User: A phenylalanine on a strand of this lectin catches my eye, because two side chains from a nanobody's second loop rest against it. What are the two proteins?

Reply: The target is a C-type lectin from the nematode Pristionchus, and the binder is a nanobody of 122 residues. Numbers run sequentially along each chain as shown.

Target sequence: MRFFIVTSILVGLCGTAPAQPASTCGDFSTYTNPQSGKSTCYLIETSWASWNEAEADCVQRGGHLASIHDDNLNSFLRNAARDAGIYDSFHIGLTDARFGSGFAWSDDSVLNYSNFGPGIPNINYGHCMYLQIQNLPGLSSGLWFNEQCDDYNLPYVCTKN
Starting nanobody: QVQLVESGGGSVQPGGSLRLSCVVSGYIDFFPVRGWFRQVPGKGLEWVSGILRLTQYAYYADSVKGRFTISQDNAKNTVYLQMNSLKPEDTAMYYCAARAMMRDEGGEKDYWGKGTQVTVSS

The predicted pose of the binder on its target:
Amino acid sequence: MRFFIVTSILVGLCGTAPAQPASTCGDFSTYTNPQSGKSTCYLIETSWASWNEAEADCVQRGGHLASIHDDNLNSFLRNAARDAGIYDSFHIGLTDARFGSGFAWSDDSVLNYSNFGPGIPNINYGHCMYLQIQNLPGLSSGLWFNEQCDDYNLPYVCTKN
Amino acid sequence: QVQLVESGGGSVQPGGSLRLSCVVSGYIDFFPVRGWFRQVPGKGLEWVSGILRLTQYAYYADSVKGRFTISQDNAKNTVYLQMNSLKPEDTAMYYCAARAMMRDEGGEKDYWGKGTQVTVSS
């Protein structure tokens, strides 16, 4: 049974300046990495779903569960989700349930950055990743942990190109 | 009102074991992180171990890795710390802590027990 709470937060404030007037991201909000200038389209969904349900919803919206490729994006999504009222964790697009040879992003982008918690990934916890928003005593922030793909319901973040 | 009550402290010889328990009452849905801290006399508070409520992921300070095991029983709102191979330097007041997220303030808040004394002496 699918429940939508329509609390997708679109940061679509048209500024008074016309330089980047509309998001090139359509319905998604835009983040621009201040170092690389690369833009990422993102959507924060505060409704709870399993990893598999969340990925399917992101695909329906033209994206995937978020792929994360540097510290700046990791920190931005953590903070944006927290500002949207997500206080614990959210699904991200890293999984090994679909490929059989290790963890990979569901959007097929290259796995060239990671922020795993110590000893993660650990397949005894599950095959799907989430980002922990809370600061963990003794650890850095924005760490990734894995859990069951179908048994854990969380909010989620979609990204698209 | 959130309350944390530790038990299981006591005196043991080096190499001995103790199991601490922490019962959390007044539970709210936003306790994503629970853990143990300790205070050695004359020193600051030291983090010992933490556990994520949802996933049972456990992590430890280097000084206790391999000797201590944190666990939880969420049905009983209880966090445990199994302490094995105890050393005199483990002597401390041990505090249970829970980190909650306060919806109205948008911030983290830590709740603390009163502590339970662990003494390891030959």
């Amino acid at each position: 049974m699918r429940f939508f709470i329509v609390t997708s937060i679109l940061v679509g404030l048209c500024g008074t300046a016309p330089a980047q007037p509309a998001s090139t991201c359509g319905d998604f909000s835009t983040y621009t990495n201040p170092q690389s200038g690369k833009s990422t389209c993102y959507l924060i969904e505060t409704s709870w779903a399993s990893w598999n349900e969340a990925e399917a919803d992101c695909v329906q919206r033209g994206g995937h569960l978020a792929s994360i490729h540097d510290d700046n994006l990791n920190s931005f999504l953590r903070n944006a989700a927290r500002d949207a009222g997500i206080y614990d964790s959210f699904h991200i697009g890293l999984t090994d349930a679909r490929f059989g040879s290790g963890f990979a992003w569901s959007d097929d982008s290259v796995l060239n950055y990671s922020n795993f918690g110590p000893g993660i990934p650990n397949i005894n916890y599950g095959h799907c990743m989430y980002l922990q928003i809370q600061n963990l005593p003794g650890l850095s922030s924005g760490l990734w942990f894995n859990e069951q793909c179908d048994d854990y319901n969380l909010p989620y973040v979609c990204t698209k190109n | 009102q959130v309350q944390l009550v530790e038990s299981g402290g006591g005196s043991v010889q080096p190499g001995g074991s103790l199991r601490l328990s922490c019962v959390v009452s007044g539970y709210i849905d936003f306790f994503p992180v629970r853990g143990w801290f300790r205070q050695v006399p004359g020193k600051g508070l030291e983090w010992v171990s933490g556990i994520l409520r949802l996933t049972q992921y456990a992590y430890y300070a280097d000084s206790v890795k391999g000797r201590f095991t944190i666990s939880q029983d969420n049905a009983k709102n209880t966090v445990y710390l199994q302490m094995n191979s105890l050393k005199p330097e483990d002597t401390a007041m041990y505090y249970c802590a829970a980190r909650a997220m306060m919806r109205d303030e948008g911030g983290e808040k830590d709740y603390w027990g009163k502590g339970t004394q662990v003494t390891v002496s030959s």

The phenylalanine is the target's Phe145, and the binder residues on it are Leu52 and Tyr57, both in CDR2. Nearby lie the target's Tyr125, Tyr130, Leu136 and Pro118. Structures and binding outcomes here are all calculated, not measured, and only experiments could confirm them.

User: Start with Leu54 to Ile in CDR2. The binder's Leu54 packs against target Asp88, and its backbone hydrogen-bonds to Tyr152. Does this swap help?

Reply: No, the variant is predicted to bind more weakly, so the starting design stays the incumbent. The loop carrying Ile54 has no reliably predicted position, so its contacts can't be read. Isoleucine is as greasy as leucine but branches closer to the backbone, and that change of shape may be what hurts.

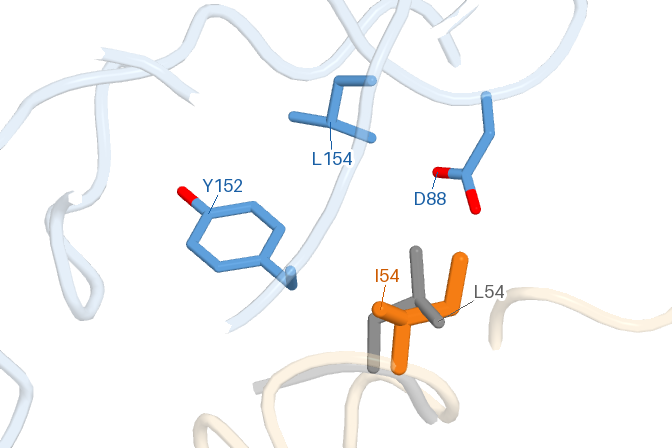
Leu54 to Ile, with the old side chain in gray, the new one in orange, and target Asp88, Tyr152 and Leu154 in blue. The close-ups each come from a single predicted structure, whose polar contacts are dashed; the text follows the consensus of the predictions, so the two can differ.

User: Two positions along, what about Gln56 to Gly? The glutamine only grazes target Tyr125.

Reply: This swap is strongly favored by the calculation, and the variant becomes the incumbent. Gly56 still just grazes Tyr125, so the gains appear next door: Leu54 now packs against target Tyr130 and Leu154, and Thr55 against Tyr152, while the backbone hydrogen bond from Leu54 is lost. Glycine has no side chain and bends more freely, which may let the loop settle closer.

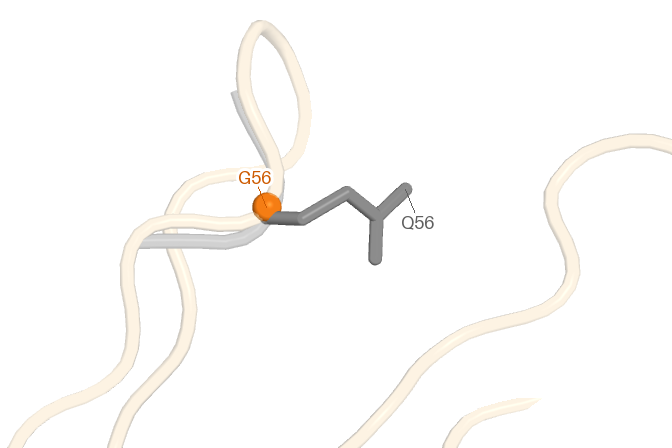
Gln56 to Gly, with no target residue close enough to be drawn.

User: With Gly56 in place, take three CDR2 swaps together: Thr55 to Ser, Tyr57 to Lys and Ala58 to Arg. Thr55 hydrogen-bonds to target Tyr130 and packs on Tyr130 and Tyr152. The side chain of Tyr57 hydrogen-bonds to the backbone of Pro118 and lies against Pro118, Ile120, Tyr125 and Phe145. Ala58 brushes Tyr125.

Reply: The triple variant is expected to be a much weaker binder, and the incumbent stands. None of the three new residues has a dependable predicted placement. Lysine is charged and has no ring to lay on that greasy, aromatic patch, which may contribute, but the three swaps can't be separated here.

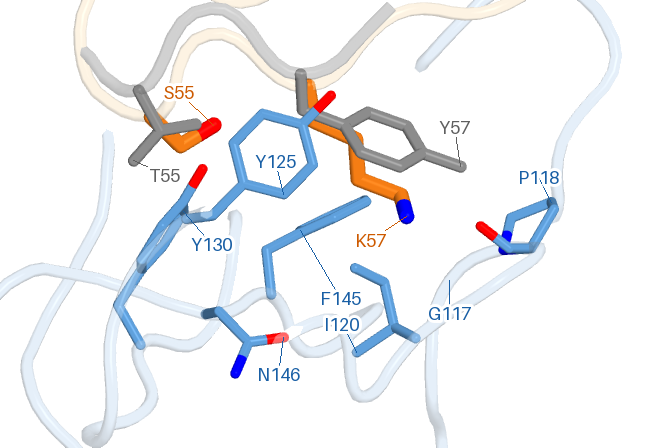
Tyr57 to Lys and Thr55 to Ser, laid onto the earlier design's pose, with target Gly117, Pro118, Ile120, Tyr125, Tyr130, Phe145 and Asn146 drawn.

User: Leu54 has new neighbors since the glycine arrived: target Tyr130, Tyr152 and Leu154. Does Leu54 to Ile fare differently now?

Reply: It is again disfavored, and the incumbent is unchanged. This time the contacts can be read: Ile54 keeps Leu154 but loses both tyrosines. The likely reason is once more shape, since the two side chains are equally greasy.

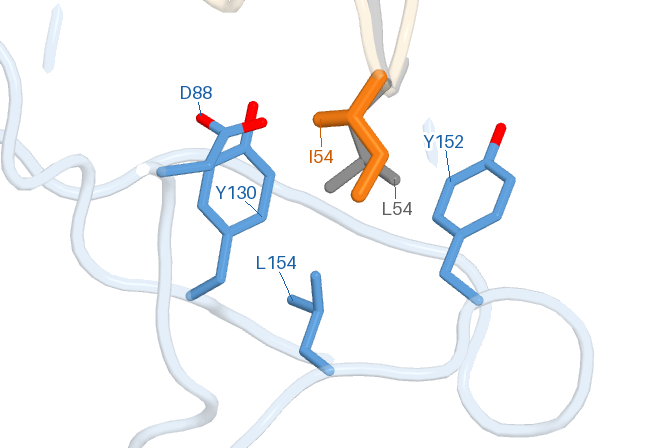
Leu54 to Ile on the Gly56 design, with target Asp88, Tyr130, Tyr152 and Leu154 drawn.

User: Then consider a ring there, Leu54 to Phe, combined with Ala58 to Leu and, in CDR3, Glu108 to Thr. Leu54 packs on Tyr130, Tyr152 and Leu154, Ala58 brushes Tyr125, and Glu108 hydrogen-bonds to target Gln134.

Reply: That variant is predicted to bind far more weakly, so the incumbent remains. No trustworthy contacts emerge at any of the three positions. Two of the swaps add bulk in CDR2 and the third removes a charge, but nothing here shows which one does the damage.

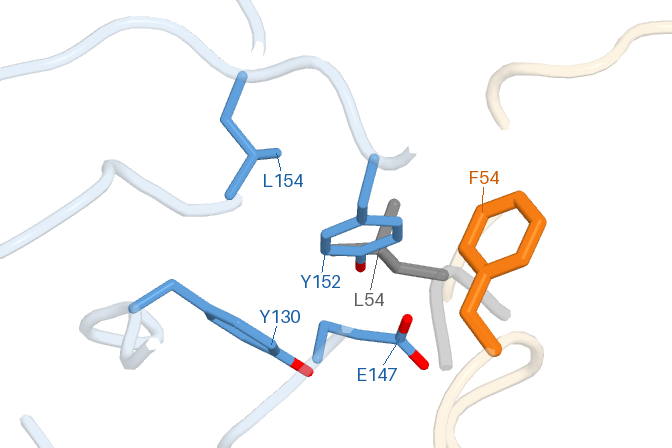
Leu54 to Phe, with target Tyr130, Glu147, Tyr152 and Leu154 drawn.

User: Staying in CDR3, how about Arg99 to Leu? The arginine's side chain hydrogen-bonds to the backbone of target Asn135.

Reply: The calculation disfavors it heavily, and the incumbent holds. Leu99 packs against target Pro137 instead, and at a distance Leu54 loses Tyr130. Leucine's side chain cannot form hydrogen bonds, so the greasy contact probably doesn't make up for the lost one.

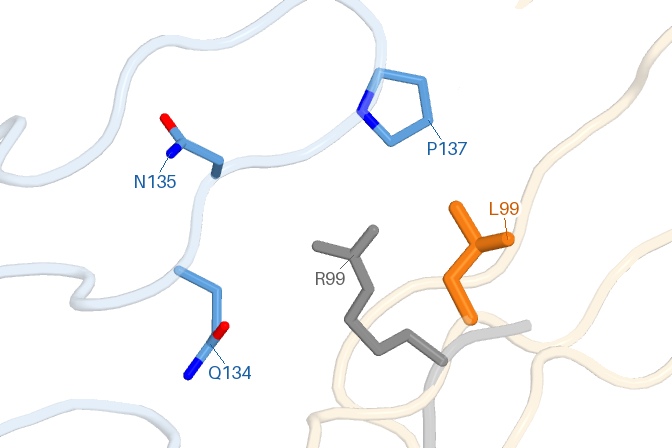
Arg99 to Leu, with target Gln134, Asn135 and Pro137 drawn.

User: Back to the phenylalanine. Leu52 sits between target Leu136 and Phe145. What does Leu52 to His do?

Reply: The histidine variant is expected to be a much weaker binder, and the incumbent stays. The prediction gives His52 no settled position. Histidine is more polar than leucine, which plausibly suits it poorly to a spot lined by a leucine and a phenylalanine.

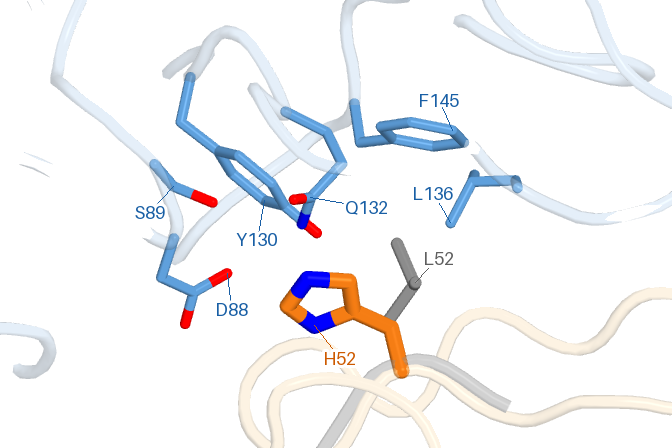
Leu52 to His, laid onto the earlier design's pose, with target Asp88, Ser89, Tyr130, Gln132, Leu136 and Phe145 drawn.

User: If polarity were the whole story, Leu52 to Val should be gentler. It keeps a greasy side chain facing Leu136 and Phe145, only a shorter one.

Reply: It isn't gentler. This variant too is predicted to bind much more weakly, and the incumbent is kept. Val52 also lacks a reliable placement. Valine is smaller than leucine and may not fill the space, so size seems to matter here as well as greasiness.

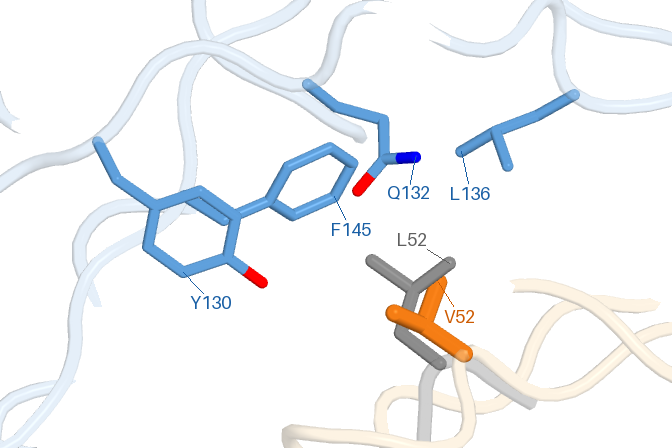
Leu52 to Val, with target Tyr130, Gln132, Leu136 and Phe145 drawn.

User: Now Leu52 to His returns with company: Val33 to Phe in CDR1 and Tyr57 to Arg. Val33 packs on target Gln134 and Leu136, Leu52 on Leu136 and Phe145, and Tyr57 on Pro118, Ile120, Tyr125 and Phe145, with its side-chain hydrogen bond to the backbone of Pro118.

Reply: The trio is disfavored, though less severely than the histidine alone, and the incumbent doesn't change. The whole binder shifts on the target. Phe33 reaches Gln132, Leu136 and Phe145, Arg57 packs on Tyr125 and forms a salt bridge with Glu147, and His52 merely skims Tyr130, Gln132 and Tyr152. Meanwhile Leu54 loses both tyrosines. The new contacts may offset part of the loss, but the swaps can't be told apart.

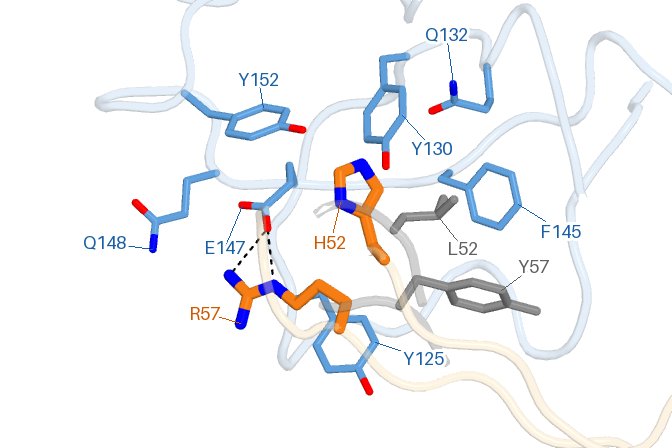
Tyr57 to Arg and Leu52 to His, with target Tyr125, Tyr130, Phe145, Glu147, Tyr152 and other neighbors drawn.

User: Thr55 is small and faces two tyrosines, with a hydrogen bond to Tyr130 and packing on Tyr130 and Tyr152. Would Thr55 to Trp gain from a large ring?

Reply: No, it is predicted to bind far more weakly, and the incumbent stands. Trp55 keeps Tyr152 but loses Tyr130 altogether, and the binder moves. Phe30 gains target Tyr87, Val33 gains Asn135 and Phe37 gains Leu136, while Trp47 drops Pro137, Leu52 drops Leu136 and Leu54 drops Tyr130. Tryptophan is probably too big for the space threonine occupies.

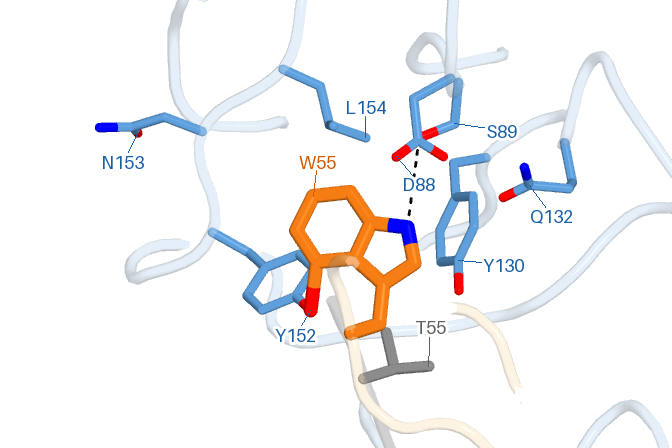
Thr55 to Trp, with target Asp88, Ser89, Tyr130, Gln132, Tyr152, Asn153 and Leu154 drawn.

User: And a mid-sized greasy side chain, Thr55 to Leu, in place of that same hydrogen bond and packing?

Reply: The leucine variant is also strongly disfavored by the calculation, leaving the incumbent as it was. Leu55 has no placement worth interpreting. Leucine lacks threonine's hydroxyl, so it can't hydrogen-bond to Tyr130, which is a plausible cause.

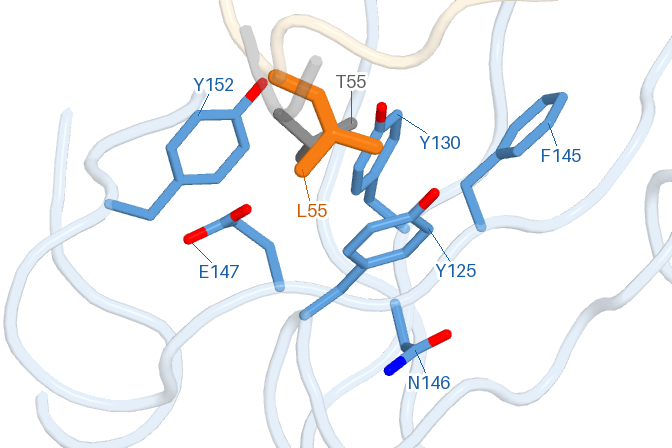
Thr55 to Leu, with target Tyr125, Tyr130, Phe145, Asn146, Glu147 and Tyr152 drawn.

User: Next, three swaps at the other edge: Phe30 to Tyr in CDR1, with Met101 to Val and Arg103 to Pro in CDR3. Phe30 packs on target Asp88, Met101 packs on Tyr87, and Arg103 barely reaches Tyr87.

Reply: Together they are expected to make a stronger binder, and this variant is the new incumbent. Tyr30 still packs on Asp88 and adds a hydrogen bond to it, Val101 keeps Tyr87, and Pro103 now packs on Tyr87 too. Tyrosine's hydroxyl suits an acidic neighbor in a way phenylalanine cannot, but the gain belongs to the three as a set.

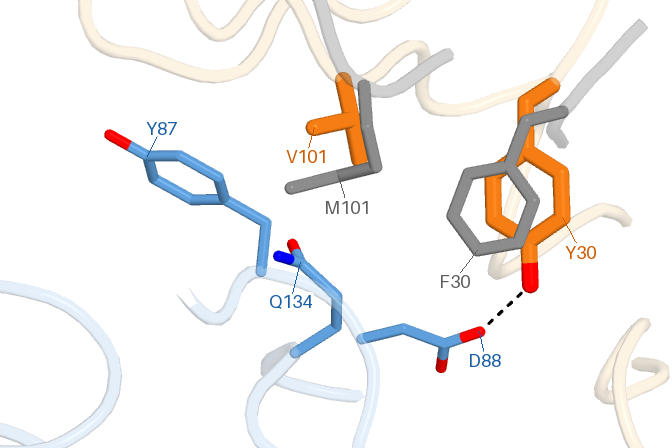
Met101 to Val and Phe30 to Tyr, with target Tyr87, Asp88 and Gln134 drawn.

User: On that design, consider Thr55 to Ser with Gly106 to Val and Glu108 to Thr. Thr55 still has its hydrogen bond to Tyr130 and its packing on Tyr130 and Tyr152. Gly106 barely meets target Arg82, and Glu108 lightly touches Arg82, Tyr87 and Gln134.

Reply: This variant is predicted to bind more weakly, so the incumbent is retained. Ser55 holds its hydrogen bond and Tyr130 and picks up Tyr125, but gives up Tyr152. Val106 packs on Tyr87, and Thr108 loses its light touch on Arg82. Around them, Leu52 trades Leu136 for Leu139, and both Pro32 and Val33 lose Gln134. Serine is smaller than threonine, which could explain the lost Tyr152 contact, but not which swap costs the binding.

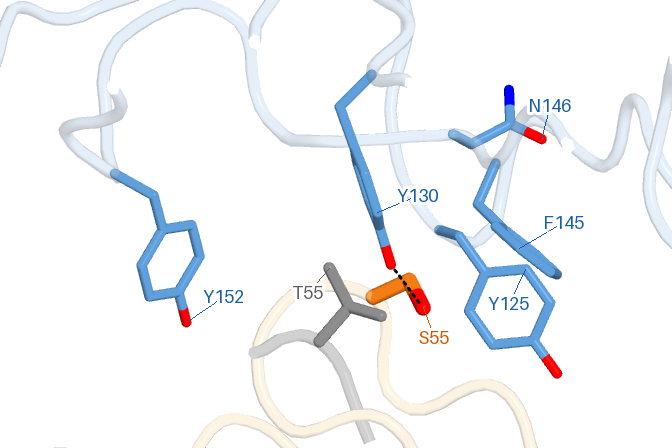
Thr55 to Ser in the triple variant, with target Tyr125, Tyr130, Phe145, Asn146 and Tyr152 drawn.

User: Then take Thr55 to Ser by itself, against the same hydrogen bond and the same two tyrosines.

Reply: Alone, it is still disfavored, and the incumbent stays put. Ser55 keeps the hydrogen bond and its packing on Tyr130 but again loses Tyr152. Serine is threonine without the methyl group, so that small greasy piece probably earns its place. The swap is costly without any help from the other two.

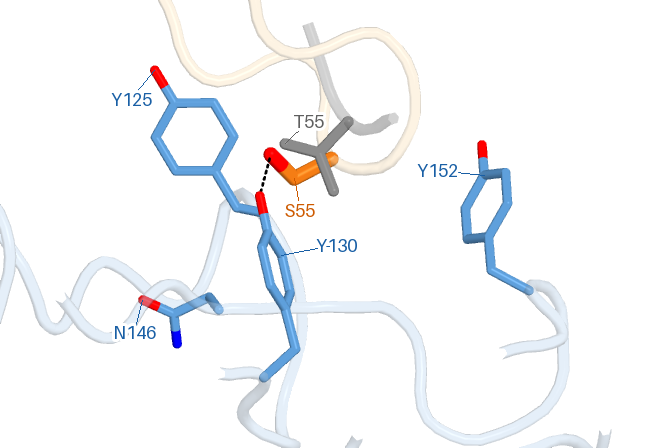
Thr55 to Ser alone, with target Tyr125, Tyr130, Asn146 and Tyr152 drawn.

User: What of Glu108 to Asp, which keeps the charge on a shorter side chain? The glutamate touches Arg82, Tyr87 and Gln134 only lightly.

Reply: The calculation sees essentially no difference, so the incumbent is not replaced. Asp108 keeps faint contact with Arg82 and Gln134 and loses Tyr87. With contacts this light and the negative charge preserved, a neutral result is unsurprising.

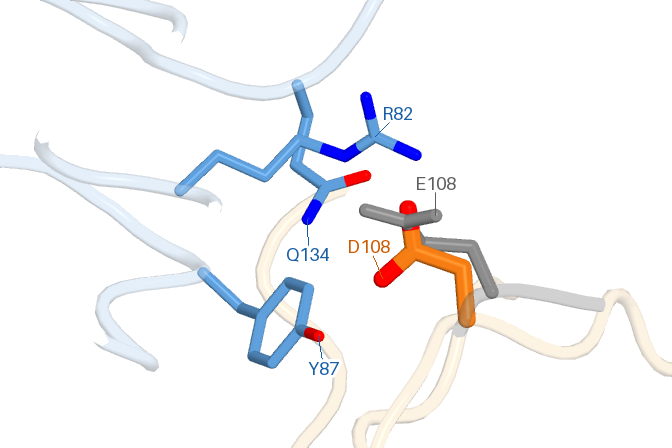
Glu108 to Asp, with target Arg82, Tyr87 and Gln134 drawn.

User: Suppose the charges go: Glu105 to Thr and Glu108 to Thr, along with Gly106 to Val. Glu105 has no lasting contact with the target, Gly106 barely meets Arg82, and Glu108 has those light touches.

Reply: That variant is expected to be a much weaker binder, and the incumbent stands. Thr105 still makes no lasting contact, Val106 packs on Tyr87, and Thr108 only grazes Gln134. The contacts alone don't explain so large a drop. Losing two negative charges near the target's Arg82 may matter, but the set doesn't show which swap is responsible.

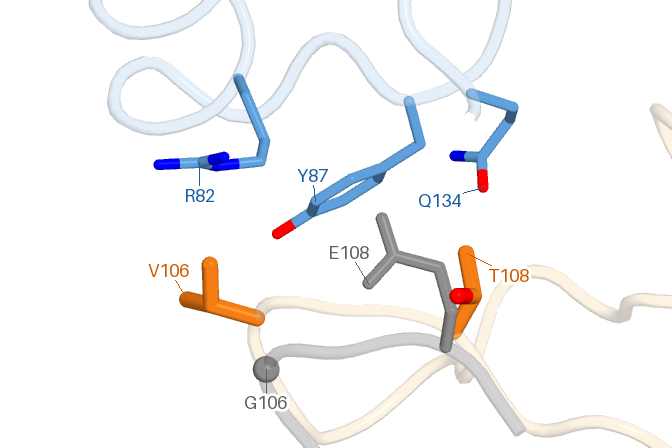
Glu108 to Thr and Gly106 to Val, with target Arg82, Tyr87 and Gln134 drawn.

User: Return to Leu52, still packed on Leu136 and Phe145. What happens with Leu52 to Asp?

Reply: It is predicted to bind far more weakly, and the incumbent remains. Asp52 gets no confident placement. A negative charge is a poor match for a leucine and a phenylalanine, and aspartate is also smaller than leucine.

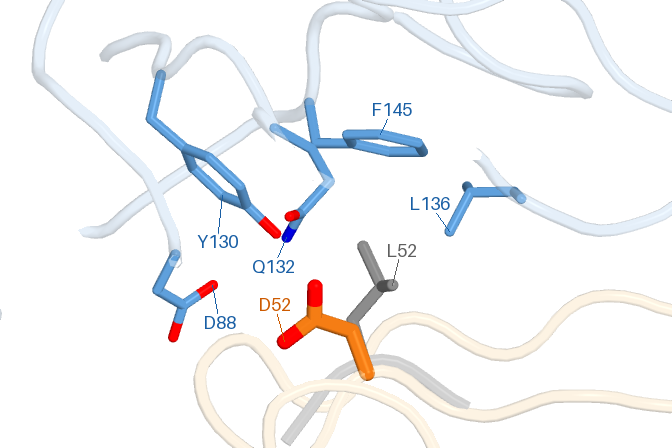
Leu52 to Asp, laid onto the earlier design's pose, with target Asp88, Tyr130, Gln132, Leu136 and Phe145 drawn.

User: And Gly106 to Val on its own, where the glycine barely meets Arg82?

Reply: The predicted binding is about the same, so the incumbent carries on. Val106 has no steady contact with the target, which fits a position that contributes little either way.

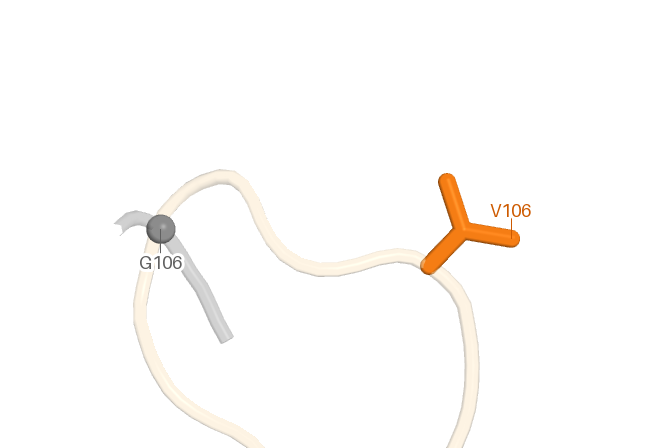
Gly106 to Val, with the old binder laid onto the new pose and no target residue close enough to be drawn.

User: Which design does that leave as the best overall, and what does this target want from a binder?

Reply: The best is the starting nanobody with Gln56 to Gly, Phe30 to Tyr, Met101 to Val and Arg103 to Pro. It is predicted to bind much more tightly than the start.

Final nanobody: QVQLVESGGGSVQPGGSLRLSCVVSGYIDYFPVRGWFRQVPGKGLEWVSGILRLTGYAYYADSVKGRFTISQDNAKNTVYLQMNSLKPEDTAMYYCAARAVMPDEGGEKDYWGKGTQVTVSS

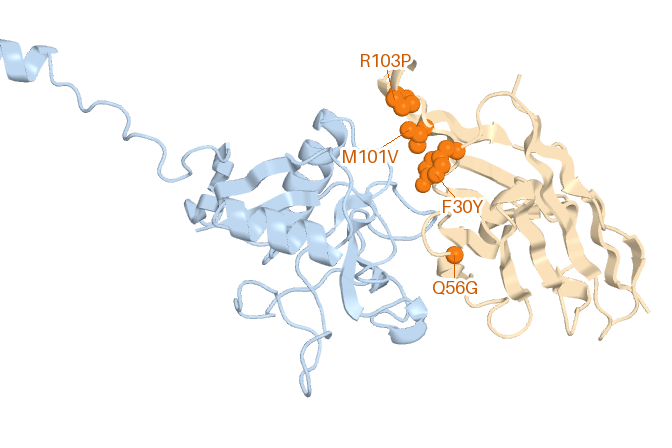
The whole final complex, with the target in pale blue, the binder in pale orange, and the side chains that differ from the start as orange spheres.

The predictions favor a CDR2 that fits closely over the lectin's greasy, tyrosine-rich surface. Position 52 needs a leucine against Leu136 and Phe145: valine, histidine and aspartate each cost a great deal alone. Position 54 also prefers leucine, with isoleucine weaker both times and phenylalanine tested only in a losing set. Position 55 wants threonine, small, with both a hydroxyl for Tyr130 and a methyl group. Serine is weaker, while leucine and tryptophan are much weaker. Glycine at 56 is the clearest single gain.

Tyr57 looks worth keeping for its ring and its hydrogen bond to Pro118, though it was replaced only alongside other residues. In CDR3, Arg99 is better left polar than made into leucine. Tyrosine at 30, valine at 101 and proline at 103 are favored as a group near Tyr87 and Asp88, with their separate shares unknown.

Position 106 tolerates glycine or valine, and 108 accepts either acid. Stripping the acids from 105 and 108 together is best avoided, though that warning rests on one combined variant. Above all, the predictions advise against polar or undersized side chains at 52 and oversized ones at 55.